Side-chain substitutions in a minibinder against an H-type lectin domain

The target was an H-type lectin domain-containing protein from Lachnospiraceae, possibly a single domain of a longer chain.

Target sequence: MAAPDCFTVRNTDLNNYLKSTALQKGSTSAIIATEKKITDFYIKFPIPFNSNPKVVAGFYSTTEFIEYGNMTPMVSDVSKTGFTVRIANNSSRELQPAIYWIAME

The starting design was a minibinder of 91 residues: SMPEYEIEIRIRYKGKDKRIRRRREGKSPQVVLGILIAAIDRAVGDVALQEALADRAQGAASAEEVIAIAEELAREHGVERFTVTVRELRN

Predicted structure:
């Protein structure tokens, strides 16, 4: 047991922790997107950022519906604690995309 | 076409007034929640308030319920004025 164990913080460990709070990623379960409507869904970050992050979001689906390939979810209302994804389903079919997202300061 | 709404938030915090307006094609609880959290972030910046609102408004059944929760939390966090107006825009 190396002394002092309980207070030693290596620079590498601190840098890894700081990097993890500056970049976050996640996903949602399937979101029901009603046909011919815009569906909003609020996504809370696991850890609040210190400043407003840049956010990229995308649809994920294992189905081959062409509508997913022609649309990008809209990111709005970004804050230190989360953002809203807006899903405009202009098709005649209910869609159930999941959202994958990355946020970085 | 879907009805469009104007959502206006008037905030006074630490003596400074701010008015935030957004237009949305819907006023579901999720629409209002996102707008209110972003408005609080911009005008107040209190992370605890923002997270409390997100947590307490989870599962809210209406925009009115989200607004009521936000008004209560804002008062508890020292926001001097927090008023939300939702108005349907008509042609």
């Amino acid at each position: 047991m190396a002394a002092p164990d309980c207070f030693t913080v290596r620079n590498t460990d601190l840098n890894n922790y700081l990097k993890s709070t500056a970049l976050q990623k996640g996903s949602t379960s399937a979101i029901i997107a009603t046909e011919k409507k815009i569906t909003d869904f609020y996504i809370k970050f696991p850890i609040p950022f210190n400043s407003n992050p840049k956010v990229v979001a995308g649809f994920y689906s294992t189905t081959e519906f062409i509508e997913y390939g022609n649309m990008t979810p809209m990111v709005s209302d970004v804050s230190k604690t989360g953002f809203t994804v807006r899903i405009a389903n202009n098709s005649s079919r209910e869609l159930q995309p999941a959202i994958y997202w990355i946020a970085m300061e | 076409s879907m009805p469009e709404y104007e959502i206006e938030i008037r905030i006074r915090y630490k003596g400074k007034d701010k008015r935030i307006r957004r237009r949305r094609e819907g006023k579901s609880p999720q629409v209002v929640l996102g707008i209110l959290i972003a408005a609080i972030d911009r005008a107040v910046g209190d992370v605890a308030l923002q997270e409390a609102l997100a947590d307490r408004a989870q599962g809210a059944a209406s925009a009115e319920e989200v607004i009521a929760i936000a008004e209560e939390l804002a008062r508890e966090h020292g926001v001097e004025r927090f008023t939300v107006t939702v108005r349907e825009l008509r042609n």

The site combined the target's strand residues I38, D40, F41, Y42, K44, T84 and R86 with loop residues that included P48, D77, S79, K80 and T81. The binder met this surface mainly with its second strand and first two helices. All structures here were computed, and every reported effect on binding came from a calculation, not from an experiment. Each trial was compared with the parent sequence, the best design up to that point.

Trial 1 made E25I in the binder's second strand, where the glutamate rested against target I38. The calculation strongly disfavored it. No reliable bound arrangement emerged, so there were no new contacts to read. Isoleucine branches right beside the backbone, and that shape may have fitted poorly here.

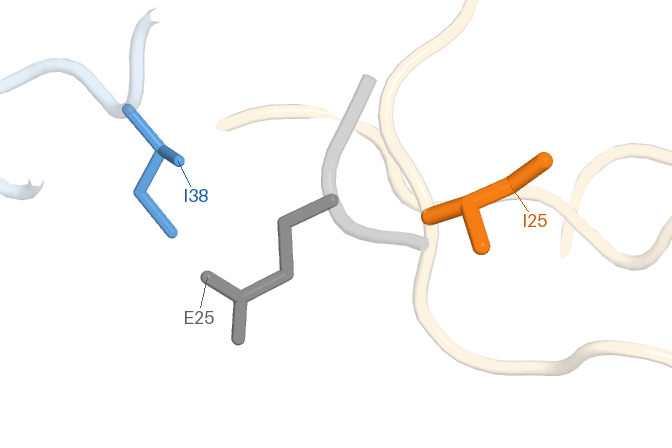
E25I, laid onto the parent's pose near target I38, with the old side chain gray, the new one orange and target residues blue. These views use one predicted model apiece and draw its polar contacts as dashes; the discussion ignores those that don't recur across predictions.

Trial 2 made L33E in the binder's first helix, replacing a leucine that lay against target Y42. This was heavily disfavored. The glutamate still reached Y42, but binder Q30 lost its hydrogen bond to that tyrosine's backbone. A charged group was probably a poor substitute for hydrocarbon beside the aromatic ring.

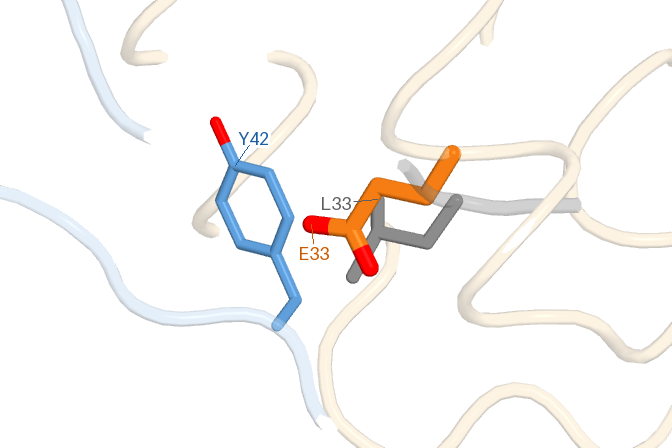
L33E beside target Y42.

One residue along, binder G34 only grazed target Y42, D77 and T84, and trial 3 introduced G34M. The calculation came out far against it, and the complex could not be modelled with confidence. Glycine has no side chain, so its light contact may have marked a spot where the helix passed too close to admit one.

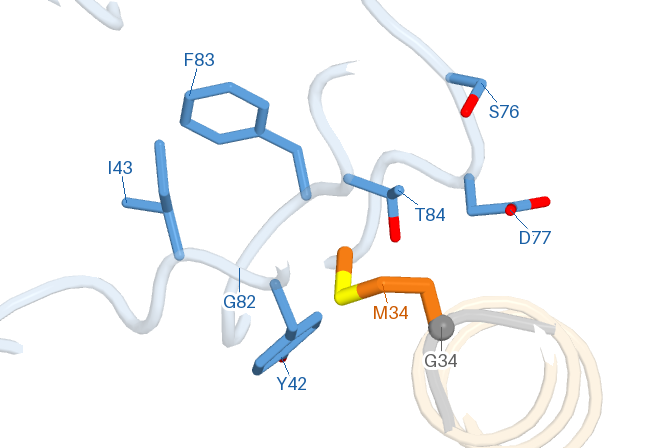
G34M, laid onto the parent's pose, among target residues including Y42, D77 and T84.

Trial 4 reversed a charge in the second strand with R24D. The arginine formed a salt bridge with target D77 but also sat near the positive target R86. The substitution was disfavored. The aspartate paired with R86, while binder R22 took over the bridge to D77 and came close to R86 itself. The repulsion seemed only to have moved, and the new pairings apparently did not make up for the original one.

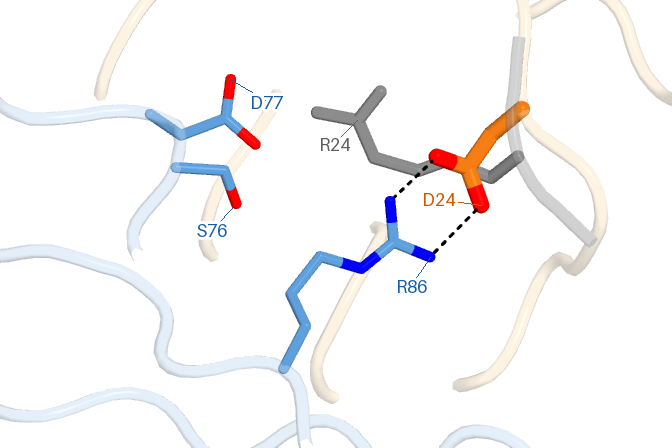
R24D with target S76, D77 and R86.

In trial 5, A54N enlarged a residue of the binder's second helix that just brushed target Y42 and K44. The calculation disfavored the change. The asparagine settled against Y42, and target K44 switched its salt bridge from binder D55 to E51. The added bulk may have disturbed a better arrangement around the lysine.

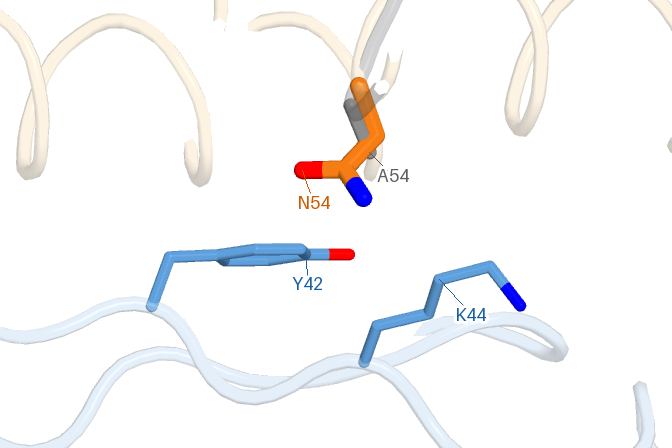
A54N between target Y42 and K44.

Trial 6 tested E51I in the same helix, where the glutamate lay against target K44, P48 and T81. It was disfavored by a wide margin and gave no dependable pose. The parent showed no salt bridge from this glutamate, but its negative charge may still have suited the neighborhood of K44.

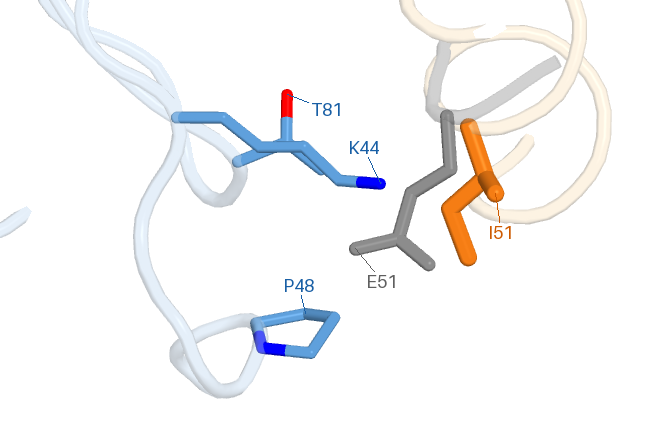
E51I, laid onto the parent's pose, with target K44, P48 and T81.

Trial 7 returned to the binder glycine that skimmed target Y42, D77 and T84, this time with G34Q. The calculation strongly disfavored it and could not place the binder with confidence. Glutamine can form hydrogen bonds, yet it fared like methionine, which suggested that space mattered more than polarity.

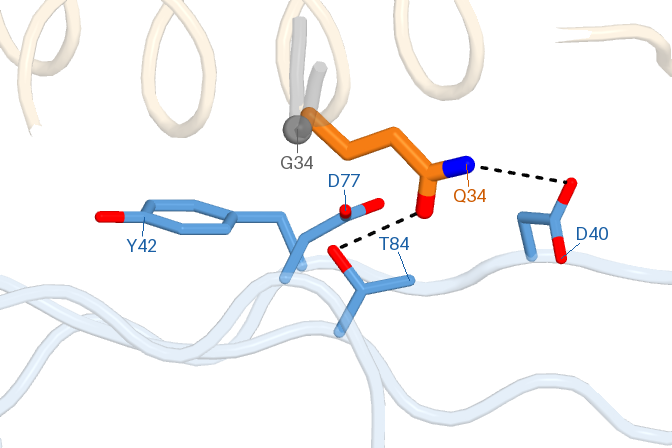
G34Q with target D40, Y42, D77 and T84.

Trial 8, G34R, put a positive charge at that same lightly touching position, near the acidic target D77. This too was heavily disfavored, with no trustworthy complex. Any attraction to the aspartate seemingly could not pay for the bulk. Long side chains had now failed here whether nonpolar, polar or charged.

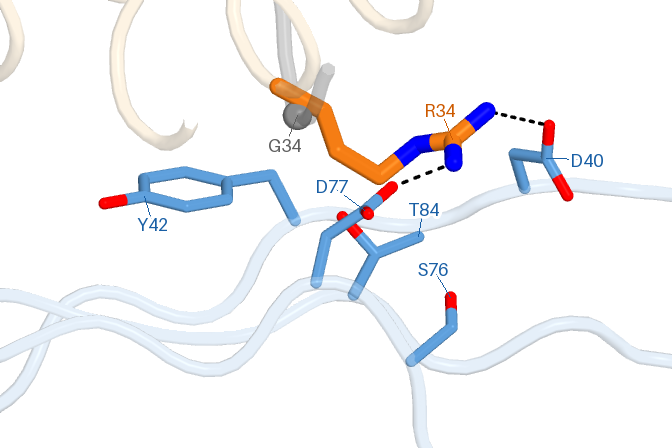
G34R with target D40, Y42, S76, D77 and T84.

A turn further along the first helix, binder I37 leaned on target Y42, and trial 9 made I37G. The result was strongly disfavored by the calculation, which found no convincing pose. Glycine removed the nonpolar surface that met the ring and also tends to loosen helices, so either effect could have contributed.

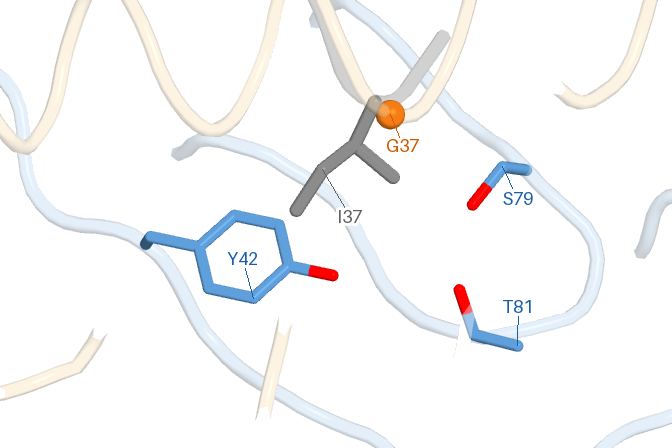
I37G with target Y42, S79 and T81.

Trial 10 tried E51M at the binder glutamate that contacted target K44, P48 and T81. The calculation disfavored it sharply, and the binder's placement was again uncertain. Methionine is unbranched and flexible, so isoleucine's shape alone was unlikely to explain the earlier loss. Both substitutions removed the carboxylate, which was the likelier common cause.

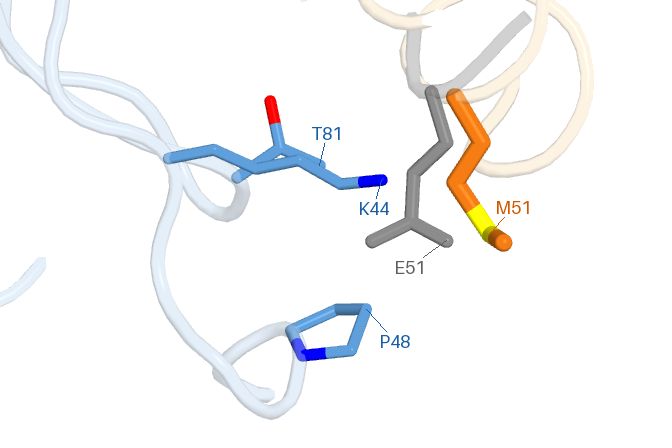
E51M, laid onto the parent's pose, with target K44, P48 and T81.

Trial 11 made R22Y in the second strand, where the arginine had only a glancing contact with target D77. The calculation was essentially indifferent, and the parent sequence was kept. The tyrosine touched D77 just as lightly, and elsewhere binder E51 gained a salt bridge to target K44. Position 22 appeared to be peripheral while R24 was in place.

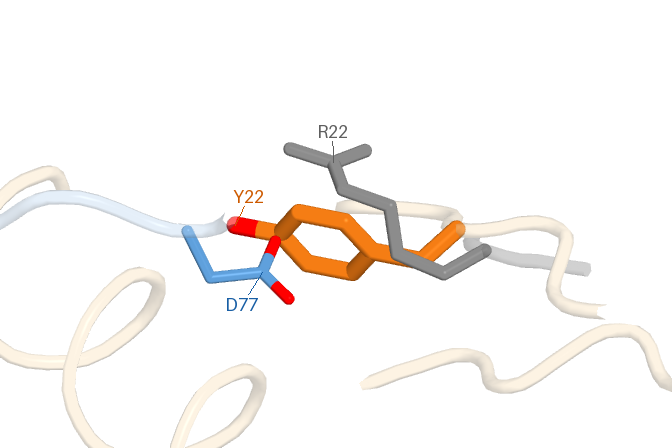
R22Y near target D77.

Trial 12 made E25L, replacing the binder glutamate that rested on target I38. The calculation favored it, and it was carried forward in the new parent sequence. The leucine kept the contact with I38, and its backbone formed a hydrogen bond to target R86. Given the result with isoleucine, nonpolar character alone was not enough. Leucine branches farther from the backbone and may have let the strand settle better against the target.

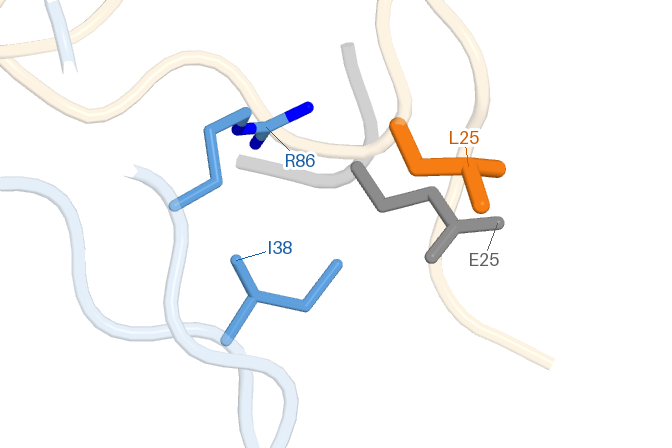
E25L with target I38 and R86.

In trial 13, D41S altered a first-helix aspartate of the binder that lay against target S79 and K80 and formed a salt bridge with the lysine. It was disfavored. The serine scarcely reached target N52, S79 and K80. Binder Q30 and V31 gained contacts with target T84, while binder E51 came away from target T81. The lost charge pair was the most likely cost.

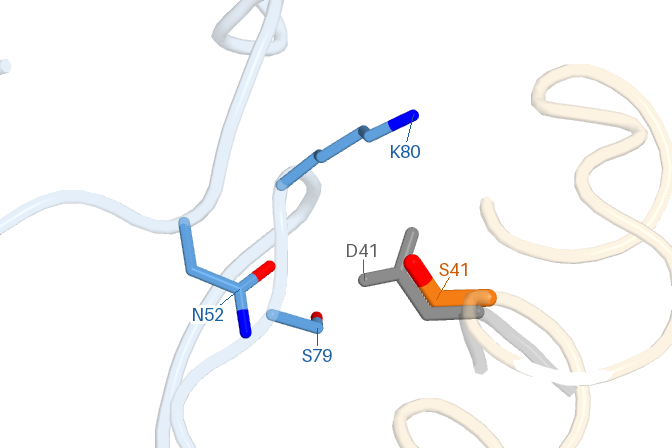
D41S with target N52, S79 and K80.

Trial 14 made V31T early in the first helix, where the valine sat against target D40 and R86. The calculation disfavored this nearly equal-sized replacement. The threonine hydrogen-bonded to D40 but no longer packed against R86. A hydrogen bond from binder S28 to D40, present in the parent, disappeared, as did the contact between binder E51 and target T81. The hydroxyl seemed to have traded one bond for another while giving up nonpolar contact.

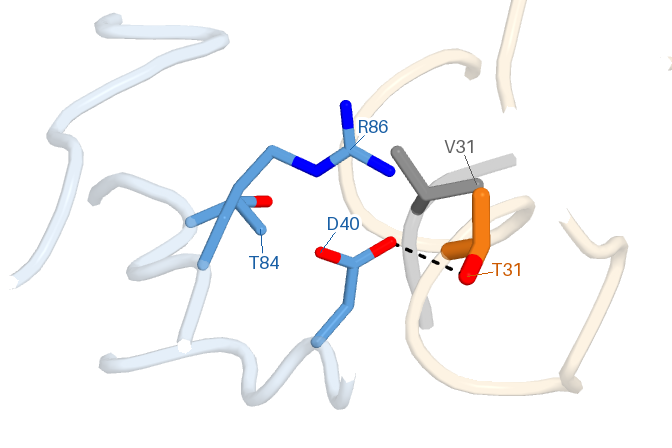
V31T with target D40, T84 and R86.

Trial 15, I37F, put an aromatic ring in place of the binder isoleucine that leaned on target Y42. It was disfavored by a large margin, and no credible pose resulted. Aromatic rings can pack well together, but there was probably too little room here. Together with the glycine result, this pointed to a need for a side chain of intermediate size.

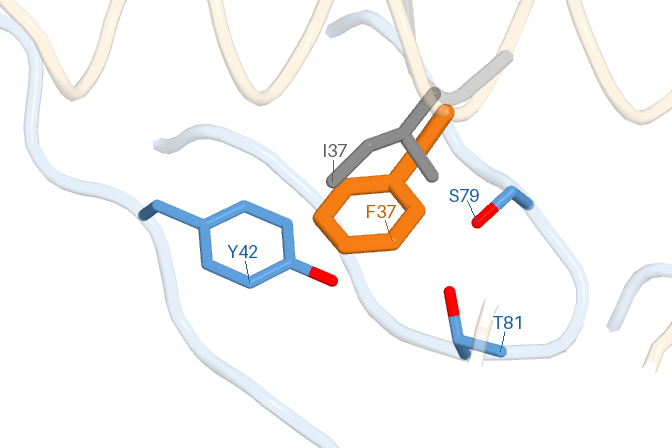
I37F with target Y42, S79 and T81.

Trial 16 introduced I35H at a first-helix residue that made only faint contact with target D77. The calculation strongly disfavored it. The binder moved to a different pose, with the histidine against target Y60 and S61 and hydrogen-bonded to the S61 backbone. Binder V31 lost target R86, and binder E51 lost target T81. The isoleucine may have supported the binder's own fold, although the contacts did not establish this.

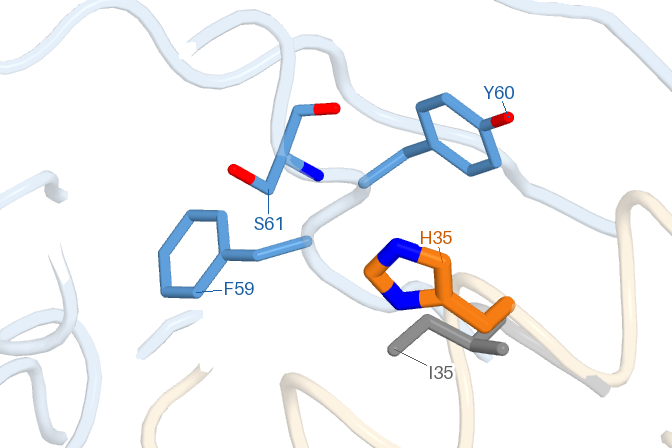
I35H with target F59, Y60 and S61, the old binder laid onto the new pose.

Trial 17 made V31L at the binder valine lying against target D40 and R86. This was favored by the calculation and joined E25L in the parent sequence. The leucine touched the same target residues, so the contacts alone did not explain the gain. Its longer reach may have filled the space more snugly, and leucine generally suits a helix better than valine or threonine.

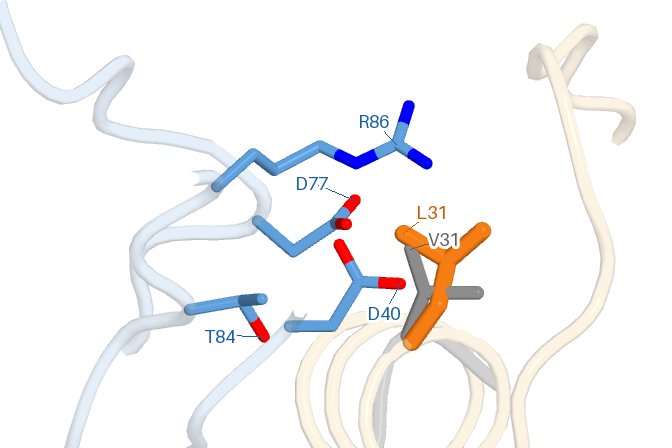
V31L with target D40, D77, T84 and R86.

Trial 18 tested R24M, removing the charge from the binder residue that formed a salt bridge with target D77. The calculation disfavored it. The methionine made no lasting contact with the target. Binder R22 again stepped in to pair with D77, and binder E51 lost contact with target K44. As with R24D, the neighboring arginine appeared to be an incomplete stand-in.

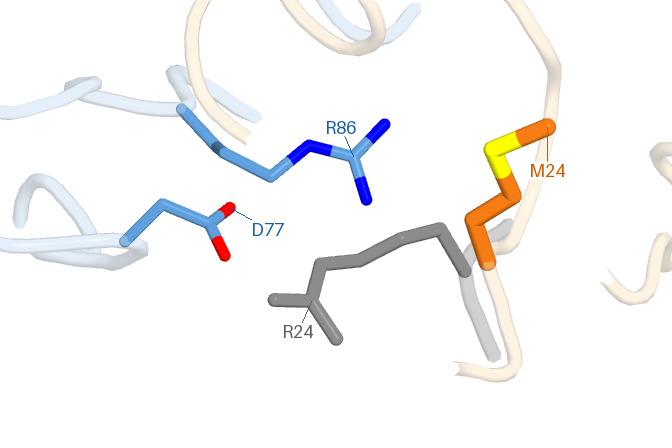
R24M with target D77 and R86.

Trial 19 made D41K. In the parent, this binder aspartate touched target S79 and K80, with a salt bridge to the lysine and a hydrogen bond to its backbone. The substitution was strongly disfavored and left no well-defined complex. A lysine facing K80 would have turned attraction into repulsion, which plausibly explained why it fared worse than neutral serine.

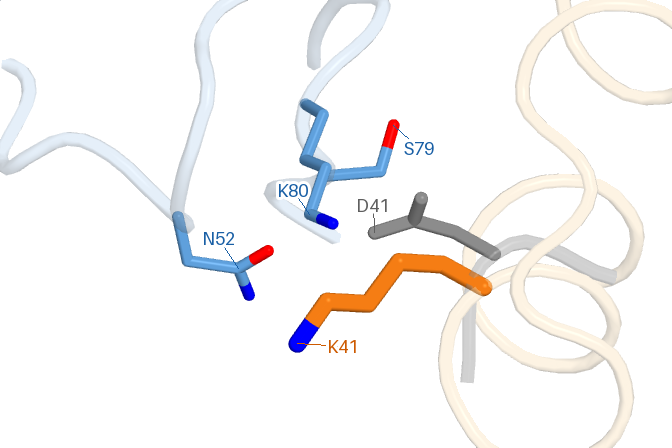
D41K with target N52, S79 and K80.

The best design overall carried E25L and V31L. The calculation favored it by a large margin over the start, and its interface was predicted with confidence.

Final sequence: SMPEYEIEIRIRYKGKDKRIRRRRLGKSPQLVLGILIAAIDRAVGDVALQEALADRAQGAASAEEVIAIAEELAREHGVERFTVTVRELRN

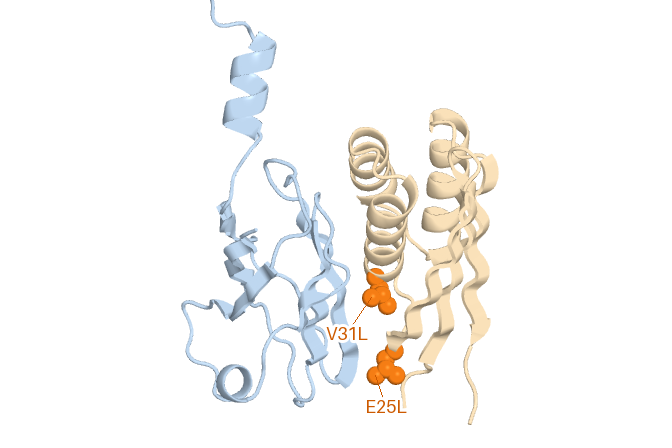
The final complex, with the target pale blue, the binder pale orange and the side chains that differ from the start as orange spheres.

Taken together, the predictions favored a close nonpolar fit around target Y42, with binder L33 and I37 against the tyrosine and glycine at position 34. They favored leucine over valine or threonine at binder position 31, against target D40 and R86. At position 25 they favored leucine over glutamate or isoleucine, and in the final model its steady contact was the backbone hydrogen bond to target R86.

Around that center, the predictions favored complementary charges: binder R24 for target D77, binder D41 for target K80, and binder E51 and D55 near target K44. Hydrogen bonds from binder S28, Q30 and Q50 to target D40, the Y42 backbone and T81, respectively, also featured in the model, though those binder positions and D55 were never varied.

The changes to avoid, by these predictions, were long side chains at binder position 34, a negative charge at 33, histidine at 35, glycine or phenylalanine at 37, asparagine at 54, and loss of the charges at 24, 41 or 51. A new hydrogen bond or salt bridge was no guarantee of better predicted binding, since several disfavored designs gained one while giving up a contact already in place.